# Redesigning an antibody Fv against a Candidatus Altarchaeota RNA polymerase

The target was DNA-directed RNA polymerase from Candidatus Altarchaeota, possibly a single domain of it.

Target sequence: MSDEDLNTNNITIDESGKSVTVRVNPKLYKVHVIMRAADELIDDNHIIINGDPEKSIIVKFISKKDEVTREELLKTAYEFNTLLVAISGKG

Starting Fv, numbered sequentially along each chain: VH: EVQLVQSGAEVKKPGESLKISCKGSGYYNEYQSFAWVRQMPGKGLEWMGMIYLQLSDTRYSPSFQGQVTISADKSITTAYLQWSSLKASDTAMYYCARLDEVNRSRYTYWGQGTLVTVSS VL: DIVMTQTPLSSPVTLGQPASISCRSSQSLPSLLRTTGLSWLQQRPGQPPRLLIYKDSKPASGVPDRFSGSGAGTDFTLKISRVEAEDVGVYYCMQDFGDPYTFGGGTKVEIK

The two are predicted to dock like this:
Amino acid sequence: MSDEDLNTNNITIDESGKSVTVRVNPKLYKVHVIMRAADELIDDNHIIINGDPEKSIIVKFISKKDEVTREELLKTAYEFNTLLVAISGKG
Amino acid sequence: EVQLVQSGAEVKKPGESLKISCKGSGYYNEYQSFAWVRQMPGKGLEWMGMIYLQLSDTRYSPSFQGQVTISADKSITTAYLQWSSLKASDTAMYYCARLDEVNRSRYTYWGQGTLVTVSS
Amino acid sequence: DIVMTQTPLSSPVTLGQPASISCRSSQSLPSLLRTTGLSWLQQRPGQPPRLLIYKDSKPASGVPDRFSGSGAGTDFTLKISRVEAEDVGVYYCMQDFGDPYTFGGGTKVEIK
Repeated sequence: MSDEDLNTNNITIDESGKSVTVRVNPKLYKVHVIMRAADELIDDNHIIINGDPEKSIIVKFISKKDEVTREELLKTAYEFNTLLVAISGKG
Repeated sequence: EVQLVQSGAEVKKPGESLKISCKGSGYYNEYQSFAWVRQMPGKGLEWMGMIYLQLSDTRYSPSFQGQVTISADKSITTAYLQWSSLKASDTAMYYCARLDEVNRSRYTYWGQGTLVTVSS
Repeated sequence: DIVMTQTPLSSPVTLGQPASISCRSSQSLPSLLRTTGLSWLQQRPGQPPRLLIYKDSKPASGVPDRFSGSGAGTDFTLKISRVEAEDVGVYYCMQDFGDPYTFGGGTKVEIK
């Protein structure tokens, strides 16, 4: 799995290697779905949510672990995307 | 310690506007929400809707969509419920509520209520 | 909307005896998320609601052990093992599985 594929899918790992950002289209998922999905991941992450609910919502997951791998950050992003589907009532 | 303090009781006439408030204190995070719950005299609880403060995004129960406006001022951690034109049937107690982020227990914290009386 | 039906509407109970309150949903409420579940609220006379039970069976902070919640799917129960005078009030179930969130109609617990 290439980094380019992941980044073109609105997932970005920052240069510090401690956080992953997922950009969400609010036309695909309503805000409350985004907020509930993020809420499921708060035990292991600090979560920052920004953006414009009419255009794009940015969800940043900052791992609470002292040492986190790129693979672990990507897993967090995939879990978040899976939760978006589940909460929207389509899965 | 989270506390929700609501604005005081209101006596209004039909056709008048009204905006009531719920101010939160204590721990707060950016994706928290405030819910509004109506209780008509002698009746049960009705979920009216909620607002996510960080994004100013609202959800309404279909029964209340278009009947009220939920808004917020995140700079003072305050949610609002407002009517453009009150009806006698709006006479009720109105509560705000929040979840507890630590236990993820929905509507752990409740305001004291705001009694709204609409009569001619 | 998910309709929550509570029975009984009124539960007069002798002090020290158990009470049992049922809540039935119009559709199955599967536990899909760690943060969702059936809640029970208590409203004492003249007071705002108070959370008793969340996520089907978890007691909220400060809730006495005599309160217990159980159930899954469509059928949920709140039990009070030994009713005390302070337990008088109206009890509501609430679901947060669907949009909108909805409450049951309430059950009045009173001392006979």

All structures and binding outcomes here were computed rather than measured, and may be mistaken.

## Variant 1

Heavy Y31Q + light T35H came out ahead in the prediction. In CDR-H1, Gln31 kept the tyrosine's contacts with target Met35 and Ile49 but let go of Asp39. In CDR-L1, His35 gave up the threonine's hydrogen bonding to target Glu40 and settled against Asp39 and Ile42. The new packing may have outweighed the lost bonds, though neither swap was tested alone. This became the parent sequence.

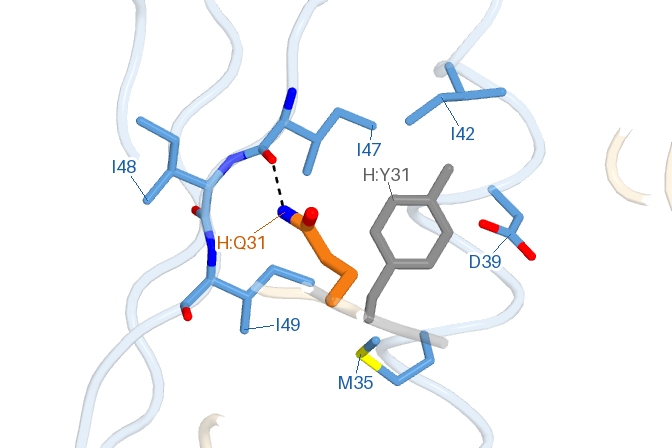
Heavy Y31Q near target Met35, Asp39 and Ile49, with the old side chain gray, the new one orange and target residues blue. The close-ups each come from a single predicted structure, whose polar contacts are dashed; the text goes by what most predictions agree on, which may be fewer bonds.

## Variant 2

Predicted affinity fell with heavy L55F + light L32I. Heavy Phe55, in CDR-H2, traded target Asn50 for a hydrophobic patch of Val31, Met35, Ile49, Pro53 and Ile57. Light Ile32 left target Lys90 for Leu83 and Ile87. The Fv shifted, and heavy Arg104 lost its salt bridge to target Asp39, perhaps offsetting the added packing. Neither swap was kept.

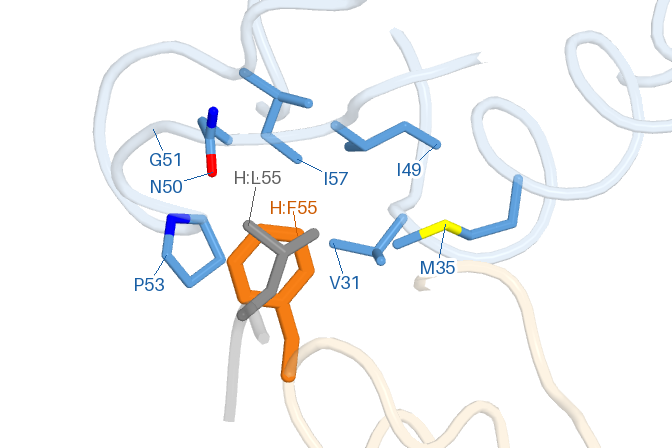
Heavy L55F among target Val31, Met35, Ile49, Pro53 and Ile57.

## Variant 3

Light D56G + D96T was less likely to bind, by the model, and was dropped. Light position 56 had no stable target contact before or after. In CDR-L3, the Asp96 backbone had hydrogen-bonded to target Arg36, which Thr96 only grazed as the Fv moved. Removing a negative charge near that arginine may have hurt.

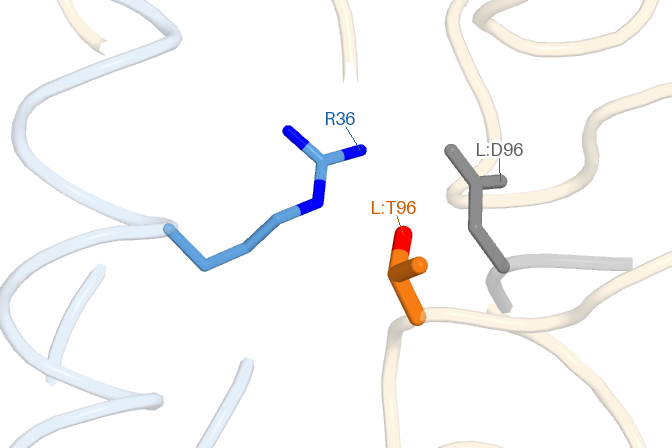
Light D96T beside target Arg36.

## Variant 4

Heavy Y52L + light Y101Q came out behind the parent sequence in the prediction. Heavy Tyr52 had rested against target Val31, His32 and Met35, whereas leucine reached only Met35, suggesting that a ring covered this helix better. Light Gln101 lost the tyrosine's faint contact with target Arg36. Both swaps were discarded.

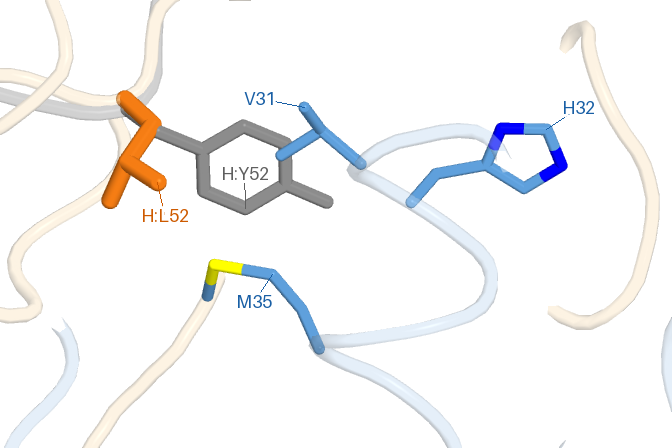
Heavy Y52L with target Val31, His32 and Met35.

## Variant 5

With heavy Y52F + light H35R, predicted affinity fell. Heavy Phe52 kept target Met35 but exchanged Val31 and His32 for Ile49. Light Arg35 left target Asp39 and Ile42 to meet Glu40 and form a salt bridge with Asp43. Although those charges matched, the Fv repositioned and heavy Gln31 lost target Met35, which may have cost more. The parent sequence stood.

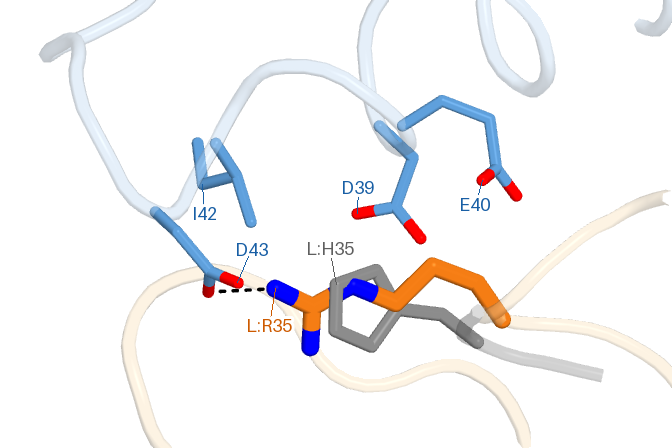
Light H35R near target Asp39, Glu40, Ile42 and Asp43.

## Variant 6

Light L32F + Y101F left predicted affinity about level. Light Phe32 kept target Lys90 and added Ala86, while light Phe101 no longer brushed target Arg36. Heavy Arg106 gained a salt bridge to target Asp39, but light Asp96 lost its backbone bond to target Arg36. Gains and losses plausibly cancelled, and the variant was not adopted.

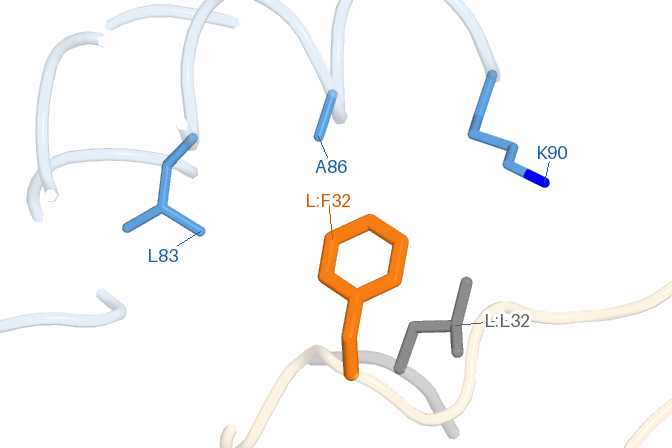
Light L32F beside target Leu83, Ala86 and Lys90.

## Variant 7

Light L33F + G98A finished behind in the prediction and was set aside. Light Phe33 retained the leucine's contacts with target Glu40 and Ile87 and added Leu83. Light Ala98 lost the glycine's glancing contact with target Arg36. These small changes did not explain the decline.

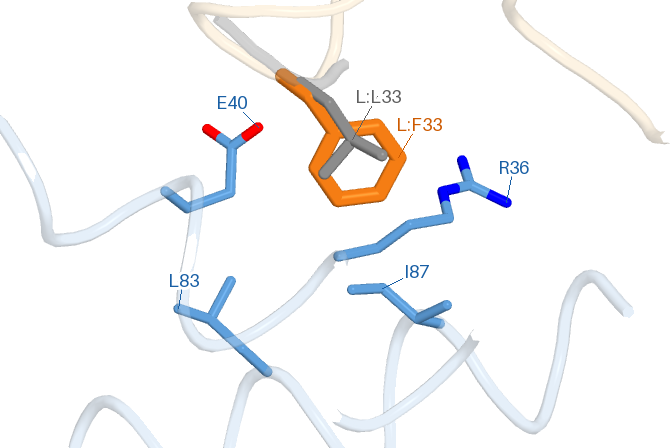
Light L33F with target Arg36, Glu40, Leu83 and Ile87.

## Variant 8

Heavy Y52F + D57N made binding less likely, by the model. Heavy Phe52 held target Met35 but lost Val31 and His32, while heavy Asn57 touched target Val31 as the aspartate had. Thinner coverage of that helix was a possible cause. The parent sequence was unchanged.

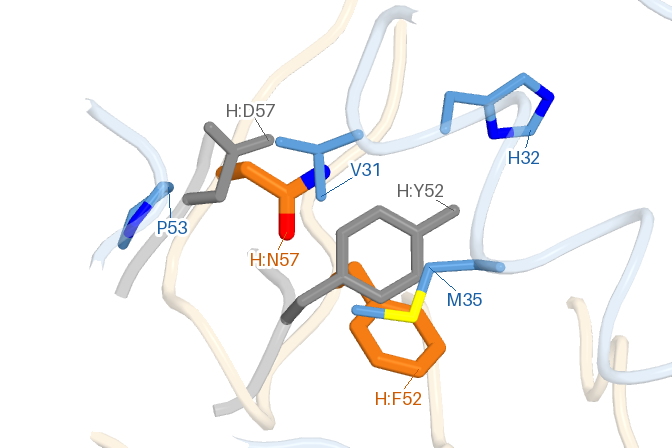
Heavy Y52F + D57N near target Val31, His32, Met35 and Pro53.

## Variant 9

For heavy D57N + light F97L, predicted affinity fell. Heavy Asn57 again stayed against target Val31. Light Phe97 had bonded through its backbone to target Arg36, whereas the leucine lay against target Lys90. Losing that bond, along with the contact between light His35 and target Asp39, may have outweighed gains on the heavy chain. Neither swap was retained.

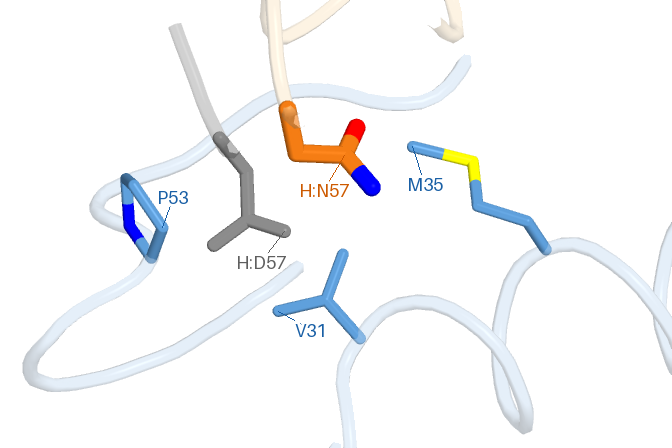
Heavy D57N beside target Val31, Met35 and Pro53.

## Variant 10

Predicted affinity rose with heavy Q54K + R59N. Heavy Gln54 had only skimmed target Ile49 and Asn50, but the longer lysine hydrogen-bonded to the Ile49 backbone and to Asn50. Heavy Asn59 preserved the arginine's contact with target His32 and added a hydrogen bond to target Lys30, which also formed a salt bridge with light Asp99. Removing the arginine's positive charge may have made that lysine easier to accommodate. Both swaps entered the parent sequence.

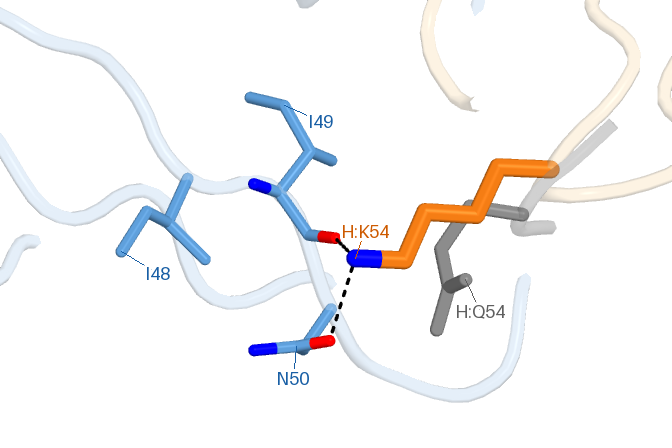
Heavy Q54K along target Ile48, Ile49 and Asn50.

## Variant 11

Heavy L55F + D57N roughly tied with the new parent sequence in the prediction. Heavy Leu55 had touched only target Ile57, while phenylalanine also spread over Met35, Ile49, Asn50, Gly51 and Pro53. Heavy Asn57 kept target Val31, and light Tyr101 lost target His32. The contacts did not show why broader packing brought no gain. The pair was not carried forward.

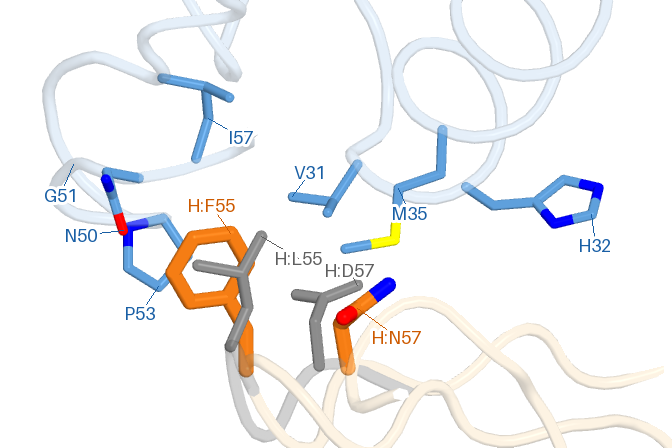
Heavy L55F + D57N with target Val31, Met35, Asn50, Pro53 and Ile57.

## Variant 12

Light D96Y + F97Y was less likely to bind, according to the model, and was rejected. Light Tyr96 kept the backbone bond to target Arg36 and leaned against it, but offered no negative charge. Light Tyr97 bonded to the backbone of target Ala86 in place of Arg36. Meanwhile, heavy Tyr52 and Lys54 lost their hydrogen bonds to target His32 and Ile49, respectively, so the bulkier loop may have disturbed the heavy chain's fit.

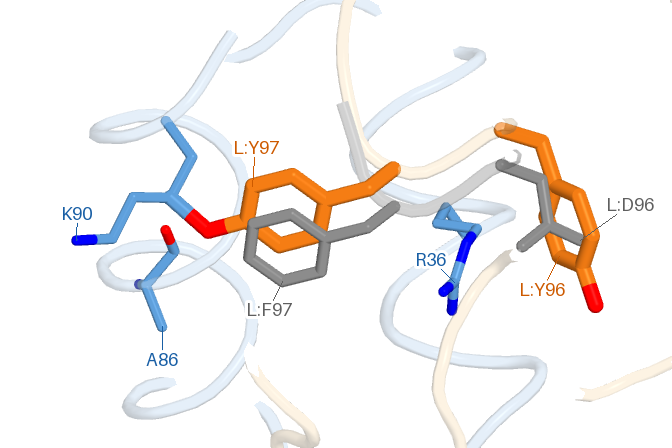
Light D96Y + F97Y near target Arg36, Ala86 and Lys90.

## Variant 13

Heavy Y52F + L55F came out ahead in the prediction and became the parent sequence. Lacking the hydroxyl, heavy Phe52 lost the hydrogen bond to target His32 and sat against Val31, Met35 and Ile49. Heavy Phe55 extended from target Ile57 to Val31, Ile49, Asn50, Gly51 and Pro53. The Fv shifted, and heavy Arg104 moved its salt bridge from target Asp39 to Asp43.

Neither swap had improved the prediction in its earlier pairings. The rings may have filled this largely hydrophobic patch best together, though the earlier swaps at heavy 54 and 59 could also have mattered.

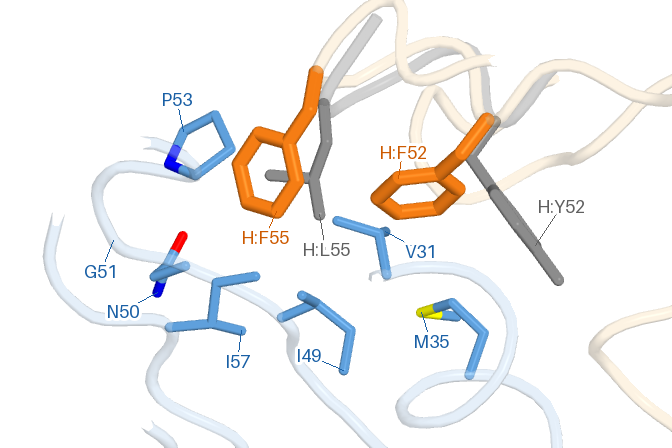
Heavy Y52F + L55F among target Val31, Met35, Ile49, Pro53 and Ile57.

## Variant 14

Light L33F + D96N lowered predicted affinity. Light Leu33 had nestled among target Glu40, Leu41, Glu79 and Leu83, but phenylalanine kept only Leu83. Neutral light Asn96 preserved the backbone bond to target Arg36 and lost the salt bridge. Either loss could have been responsible, and both swaps were dropped.

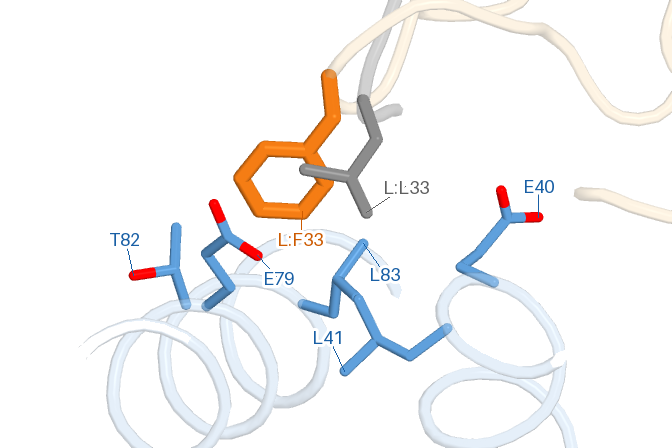
Light L33F beside target Glu40, Leu41, Glu79 and Leu83.

## Variant 15

The prediction put light L32H + F97V behind the parent sequence, which was kept. Light Leu32 had lain against target Glu40, Leu83 and Ile87, whereas the more polar histidine found no lasting contact. Light Val97 traded the ring's contact with target Ile87 for a backbone bond to Arg36. The Fv moved, possibly because its hydrophobic hold on this helix had loosened.

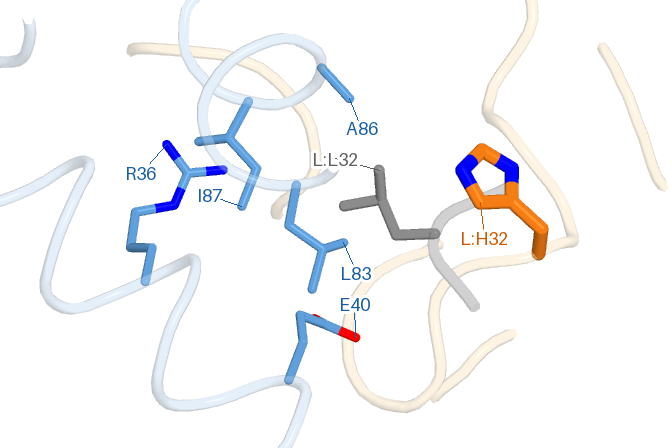
Light L32H near target Glu40, Leu83 and Ile87.

## Variant 16

With light L32F + L33F, the Fv was less likely to bind, by the model. Light Phe32 exchanged target Glu40, Leu83 and Ile87 for Ala86, and light Phe33 kept target Glu40 and Leu83 but lost Leu41 and Glu79. Heavy Phe52 also slipped off target Ile49. The rigid rings seemed to fit these helices less well than the leucines, which stayed.

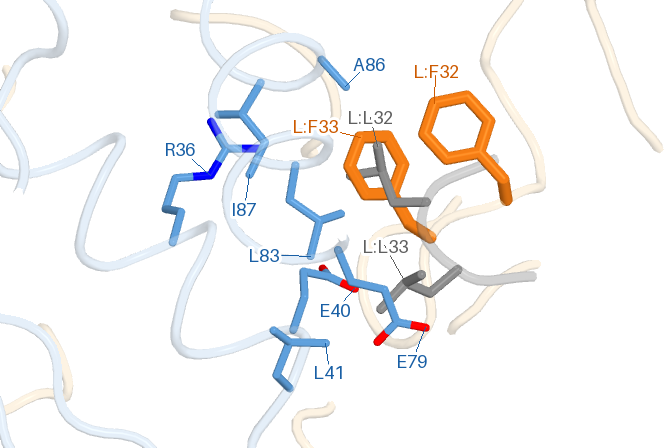
Light L32F + L33F with target Glu40, Leu41, Glu79, Leu83, Ala86 and Ile87.

## Final design and target preferences

The best design was variant 13, carrying heavy Y31Q + Y52F + Q54K + L55F + R59N and light T35H. It came out far ahead of the start in the prediction, with a confidently modelled interface.

Final sequence: VH: EVQLVQSGAEVKKPGESLKISCKGSGYYNEQQSFAWVRQMPGKGLEWMGMIFLKFSDTNYSPSFQGQVTISADKSITTAYLQWSSLKASDTAMYYCARLDEVNRSRYTYWGQGTLVTVSS VL: DIVMTQTPLSSPVTLGQPASISCRSSQSLPSLLRHTGLSWLQQRPGQPPRLLIYKDSKPASGVPDRFSGSGAGTDFTLKISRVEAEDVGVYYCMQDFGDPYTFGGGTKVEIK

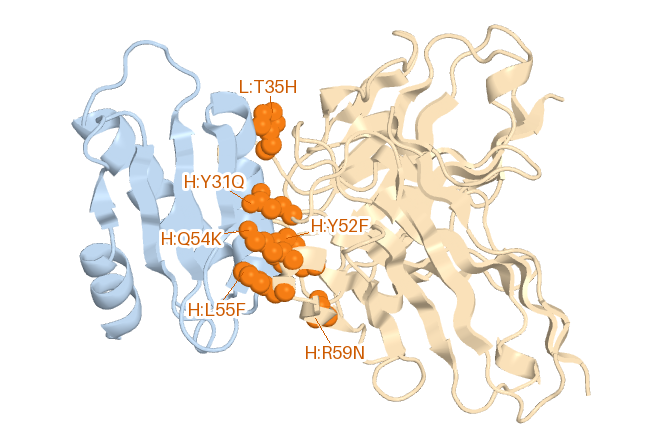
The final complex, with the target pale blue, the binder pale orange and side chains that differ from the start as orange spheres.

On the heavy chain, the predictions favored paired phenylalanines at 52 and 55 over the hydrophobic surface around target Val31, Met35 and Ile49. Around them they favored hydrogen-bonding side chains: Gln31 and Lys54 along the target strand from Ile47 to Asn50, and Asn59 near target His32. Heavy Arg104 supplied a positive charge for target Asp43.

On the light chain, they favored leucines at 32 and 33 against target Glu40 and Leu83, and Phe97 against target Ile87. Complementary charges completed the site, with light Asp96, Asp99 and Lys55 facing target Arg36, Lys30 and Glu40, respectively.

The predictions argued against phenylalanine at light 33, histidine at light 32, and replacing light Asp96 or Phe97, and no variant with asparagine at heavy 57 came out ahead. Because all swaps came in pairs, these single-position preferences remained inferences.